# Pairing a minibinder with a Roadblock/LAMTOR2 domain

A largely helical surface that mixes hydrocarbon with polar groups poses two problems at once: a binder must cover the nonpolar side chains without stranding the polar ones. The site on this Roadblock/LAMTOR2 domain-containing protein from Methanosarcinales is such a surface. All structures and binding effects described here come from computation, not measurement.

Target sequence: MSQTTIDQLNALLADMTARVDCIRGIVISSADGLKIADRFRDHSYDTPIAHAISASIVGLANKSVHNLDLPPSDRIVIYTGGGIVAVFNLGNASLLALLDPDANVGLAMIELQHAAEKVKKVMRL

Starting minibinder: SQELFAQAWAELKRVVDEGEPKEKFDEVAERYKKEFDERFDDPSGKRVVDIIIEHHAGLYELNQNN

In silico complex, binder last:
């Protein structure tokens, strides 16, 4: 993947975190759980773990729904008392966002869906 | 360490996709845990290796049950 593409993705994630206050961080990961781009508000977050988790969630979800005779998962939302995790299947990549526990999930998902579409265009997926 | 992560992911994926015996899966998983621990002093990276192994173990189990 070209450095220009990676720069475009990092700029997109920076814009998202600046515009959507409830987003604590976003990662874009390869299907193998490696970093493509990321942005976290808190510099202490360990992003390799987030990238591995993003790929794992999508892969296991896809296998699970395949065993139920369903097409691959489109998106996944995980609610916890300490935060909300939204994951988007981009095909050969994934987008994971960590959200505040009190986030307006409906509004956040609209913004994240738009971001996922832009990411797919930039990555030509 | 990113090279080791990519290698572990690819090899464990191959073991699962090819339907190799569980003993082979366990052997490969332990080899990557040991190699990482011997080459790196990186608690965060240890967790990444564990996530990679757990992910593919989950896929392995899903293949066995369906």

The binder's third helix runs along the target from D46 and I49, past S56, to L60 and K63, while its first helix sets W9 against target D32 and A55. Each step edits the best design so far, called the incumbent.

## Step 1: H55Y

With H55Y in place, the binder is predicted to bind far more loosely. In helix 3, H55 hydrogen-bonds to target S56 and rests against S56 and G59; the tyrosine variant cannot be placed reliably. Its longer side chain may fit poorly so close to the target helix. Histidine stays.

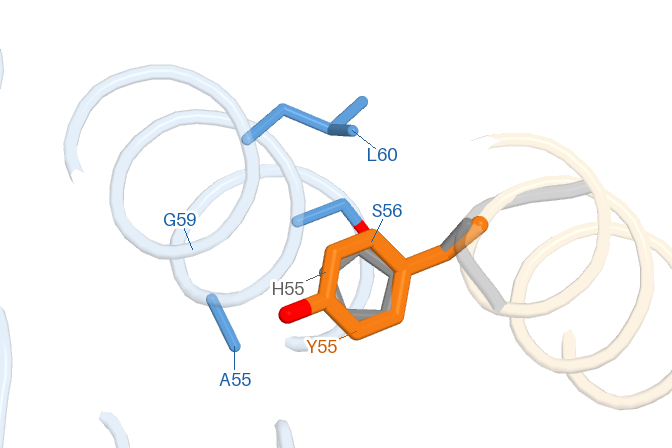
H55Y near target A55, S56, G59 and L60, with the old side chain gray, the new one orange and target residues blue. Here and below, any dashes link polar atoms that lie close in one sampled model; the text counts only contacts that most of the models share.

## Step 2: A6M and I51V

Following A6M and I51V, modelled binding is weaker. In helix 1, M6 firms up a marginal contact with target L34. In helix 3, V51 retains target A52 and I53 and adds I49, while binder S44 gains packing against target D46. These added contacts do not explain the decline, and both edits are discarded.

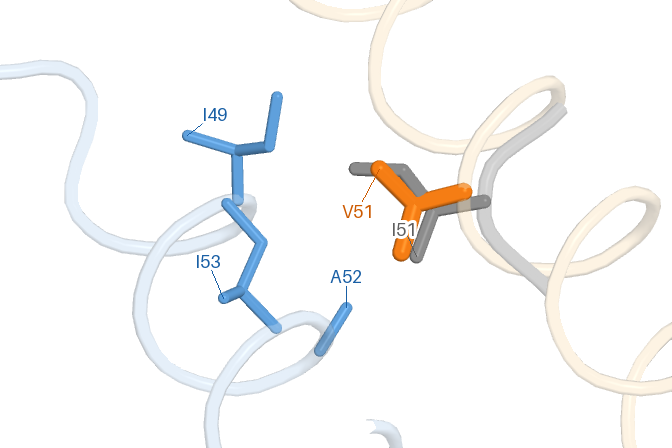
I51V beside target I49, A52 and I53.

## Step 3: F5W and L62W

The predicted affinity of the F5W and L62W variant falls sharply. Beforehand, F5 in helix 1 grazes target L34 and L62 in helix 3 lies against target K63; afterwards, no dependable arrangement emerges. Either bulky indole could be responsible, and neither is kept.

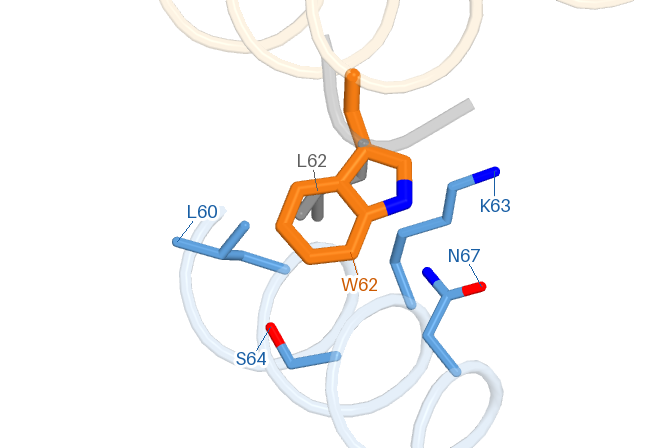
L62W with target L60, K63, S64 and N67.

## Step 4: L62H and N66H

With L62H and N66H on the binder, computed affinity drops far below the incumbent's. The original residues meet target K63 and, from the binder's tail, N67, but the variant's position is uncertain. Histidine may be a poor substitute for leucine against lysine's hydrocarbon stem, although N66H could also contribute. The incumbent stands.

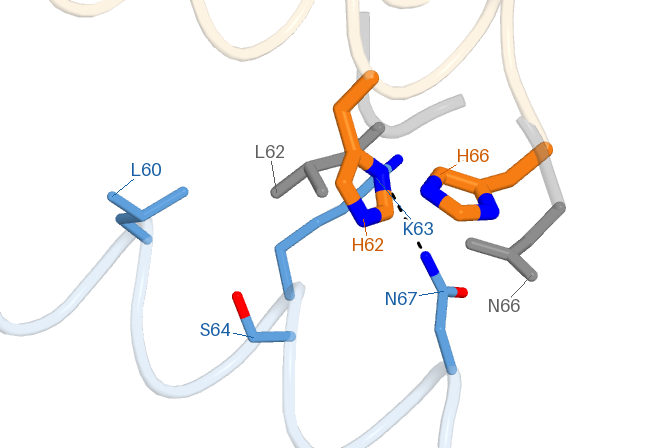
L62H and N66H near target L60, K63, S64 and N67.

## Step 5: Q7K and E54K

According to the model, Q7K with E54K probably impairs recognition severely. Neither Q7 in helix 1 nor E54 in helix 3 touches the target consistently, so direct contacts do not explain why the variant lacks a clear binding mode. The added positive charge is one possible cause. Both edits are dropped.

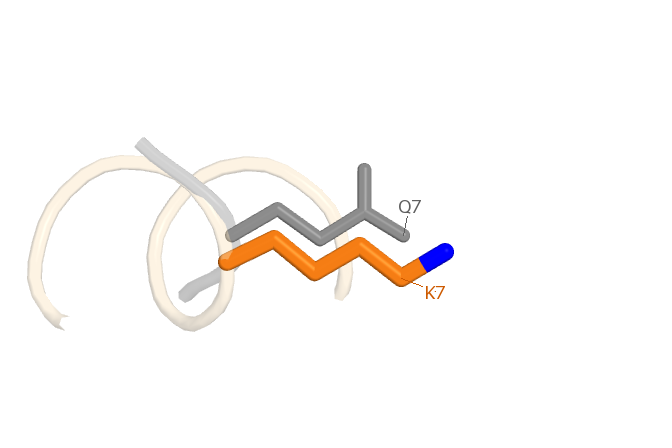
Q7K, with no target residue near enough to draw.

## Step 6: I51W and L62F

In essence, I51W and L62F greatly reduce predicted binding. I51 sits against target A52 and I53, and L62 against target K63, whereas the variant yields no trustworthy complex. Rigid aromatic rings may crowd one or both sites, and the pair is set aside.

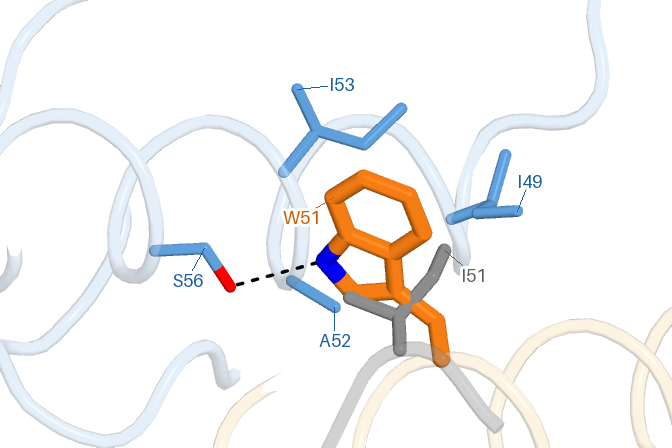
I51W among target I49, A52, I53 and S56.

## Step 7: R47K

Once R47K is introduced, the binder is expected to bind more tightly. This helix 3 residue leans on target I49 both before and after, and keeps its positive charge. The unchanged contact leaves the gain unexplained, though lysine's slimmer tip may be easier to accommodate. R47K joins the incumbent.

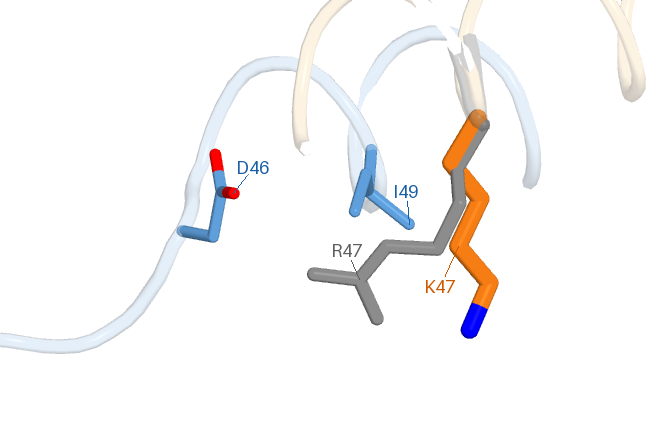
R47K beside target D46 and I49.

## Step 8: G58I and N63D

After G58I and N63D, the binder binds more weakly in the model. Along helix 3, I58 presses on target L60, which glycine only brushes, and D63 replaces a hydrogen bond to target K63 with a salt bridge. Both look favorable, but branched bulk or the dehydration of a charge may carry a cost. Neither edit is retained.

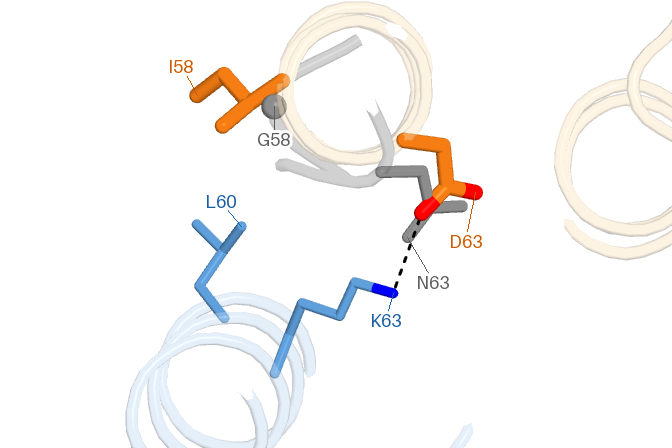
G58I and N63D with target L60 and K63.

## Step 9: S44T and G58A

Computed affinity increases for the S44T and G58A variant. In helix 3, T44 preserves serine's hydrogen bond to target D46 and adds packing against D46, P48 and I49. A58 makes fuller contact with target L60 than glycine does. Each edit adds one methyl group, plausibly filling a small gap, but their contributions cannot be separated. Both are carried forward.

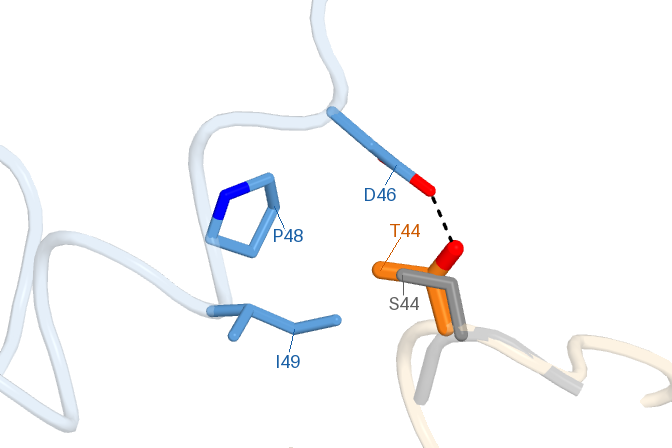
S44T near target D46, P48 and I49.

## Step 10: W9R and N63I

When the binder carries W9R and N63I, predicted affinity is much lower than the incumbent's. W9 normally covers target D32 and A55, and N63 hydrogen-bonds to target K63; the variant has no well-defined placement. Arginine lacks the broad indole face and isoleucine's side chain cannot hydrogen-bond, so either change may matter. Both are rejected.

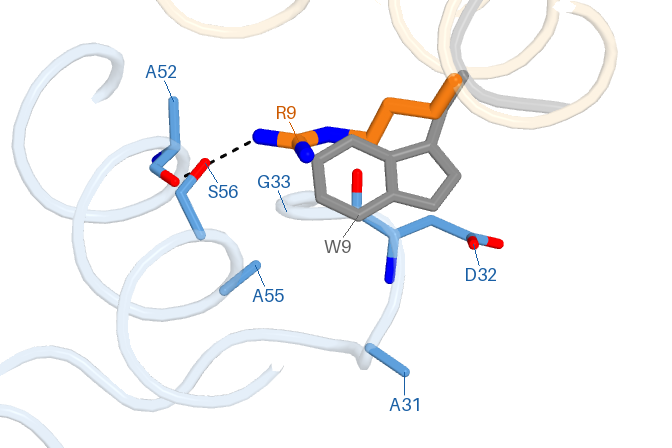
W9R among target A31, D32, G33, A52, A55 and S56.

## Step 11: N63D

By the model's estimate, N63D probably leaves recognition about the same. The hydrogen bond to target K63 again becomes a salt bridge, whose attraction may be offset by lost hydration. This points to G58I as the liability in step 8, although the background has since changed. The incumbent keeps N63.

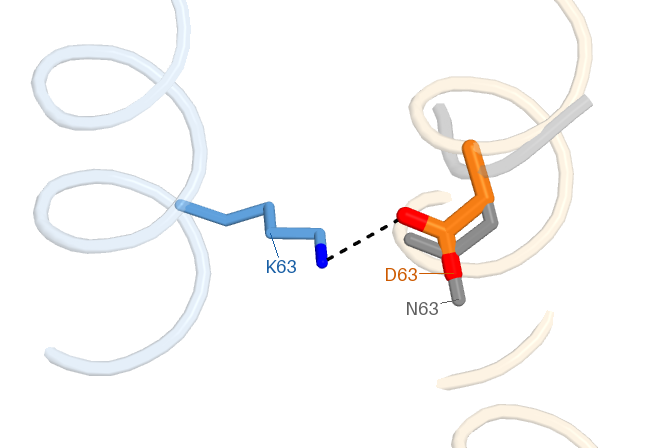
N63D beside target K63.

## Step 12: Q7K and W9R

The net effect of Q7K and W9R is a large reduction in modelled binding. Q7 has no persistent partner, whereas W9 contacts target D32 and A55, and the edited binder cannot be positioned with confidence. Each edit has appeared in another unfavorable pair, so neither can be singled out. The incumbent is unchanged.

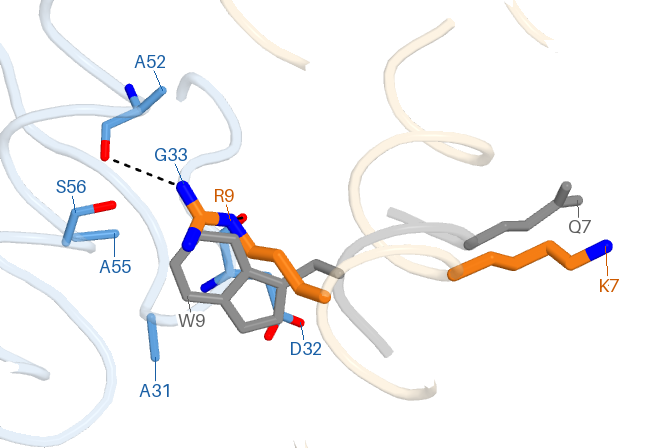
W9R and Q7K, with target A31, D32, G33, A52, A55 and S56.

## Step 13: F5W and Q7A

With F5W and Q7A in place, the binder is predicted to hold the target more tightly. Where F5 only skims target L34, W5 lies against both L34 and P48; position 7 still makes no lasting contact. The larger ring may bridge these nonpolar residues, while alanine may stabilize helix 1. Both enter the incumbent, and suspicion for step 3 shifts toward L62W.

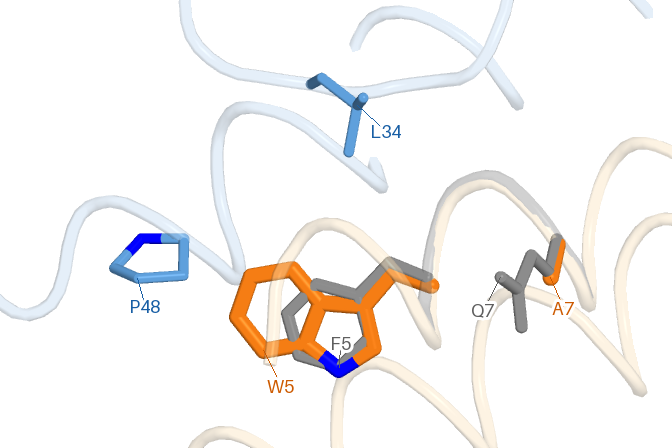
F5W and Q7A, with target L34 and P48.

## Step 14: H55F

Following H55F, computed binding is far weaker. F55 still touches target S56 and G59 and now reaches L60, but the hydrogen bond to S56 disappears, as does binder A58's contact with L60. Together with H55Y, this suggests that the position needs a compact ring with a well-placed polar atom. H55 remains.

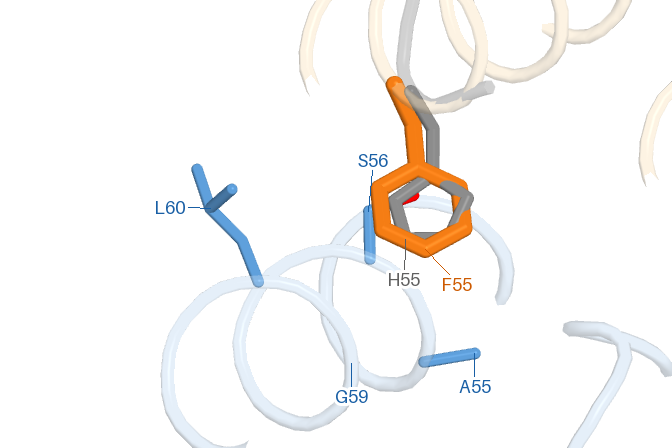
H55F near target A55, S56, G59 and L60.

## Step 15: Q2N and I51L

The expected affinity of the Q2N and I51L variant decreases steeply. In helix 1, Q2 brushes target L34 and K35, and N2 only L34. L51 keeps target A52 and I53 and gains I49, but binder T44 and K47 lose I49, and binder A58 loses L60. Leucine's different branching may unseat helix 3, though Q2N is not excluded. Neither is kept.

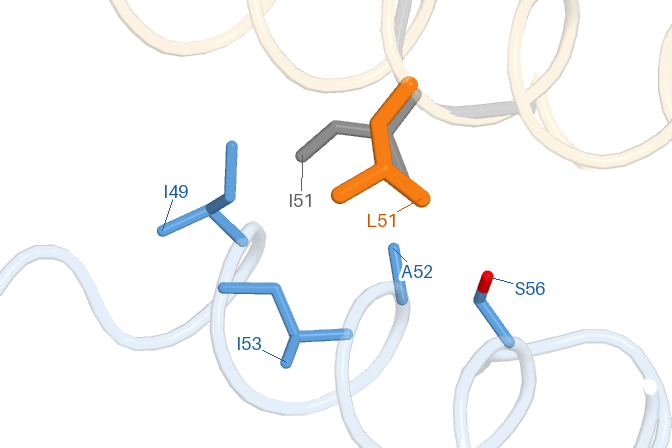
I51L among target I49, A52, I53 and S56.

## Step 16: W9K

The model indicates that W9K probably weakens recognition drastically. Tryptophan's packing against target D32 and A55 gives way to an unresolved binding mode. This single edit suggests, consistent with both W9R pairs, that a flexible cation cannot replace the indole, even beside an aspartate. W9 is retained.

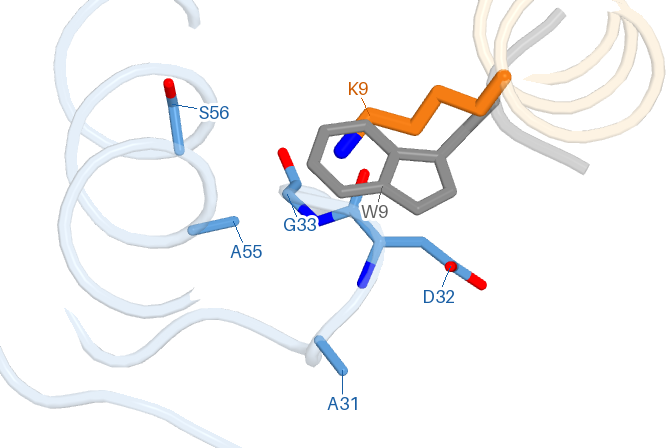
W9K with target A31, D32, G33, A55 and S56.

## F5W, Q7A, S44T, R47K and G58A together

The best design is the incumbent from step 13. It has a confidently modelled interface and is predicted to bind far better than the start.

Final minibinder: SQELWAAAWAELKRVVDEGEPKEKFDEVAERYKKEFDERFDDPTGKKVVDIIIEHHAALYELNQNN

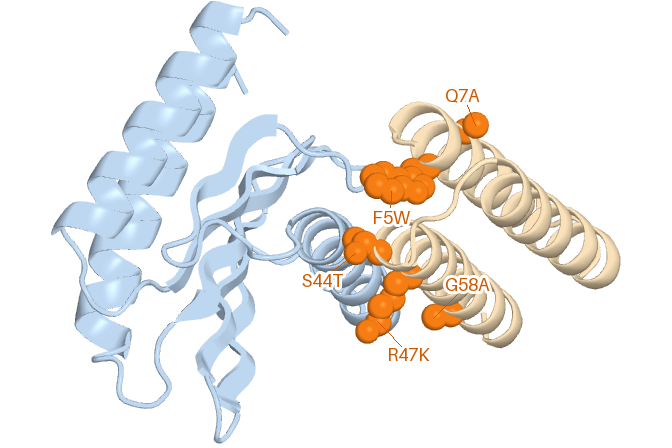
The final complex, with the target pale blue, the binder pale orange and side chains that differ from the start as orange spheres.

The predictions favor a binder that keeps tryptophan at position 9, against target D32 and A55, and histidine at 55, hydrogen-bonded to target S56. Single edits support both, as they do lysine over arginine at 47, beside target I49.

Paired edits suggest, less directly, tryptophan at 5 across target L34 and P48, threonine at 44 by target D46, isoleucine at 51 on target A52 and I53, alanine at 58 against target L60, and leucine at 62 along target K63. Position 63 accepts asparagine or aspartate about equally. Binder V48 and L59 supply further packing, though neither is varied, and N66 now hydrogen-bonds to target N67.

The predictions disfavor cations at binder position 9 and larger rings at 55. More tentatively, they argue against reshaping the side chains at 51 and 62, adding bulk at 58, or introducing lysines at 7 and 54. Extra contacts appear useful only when the existing fit along helix 3 survives them.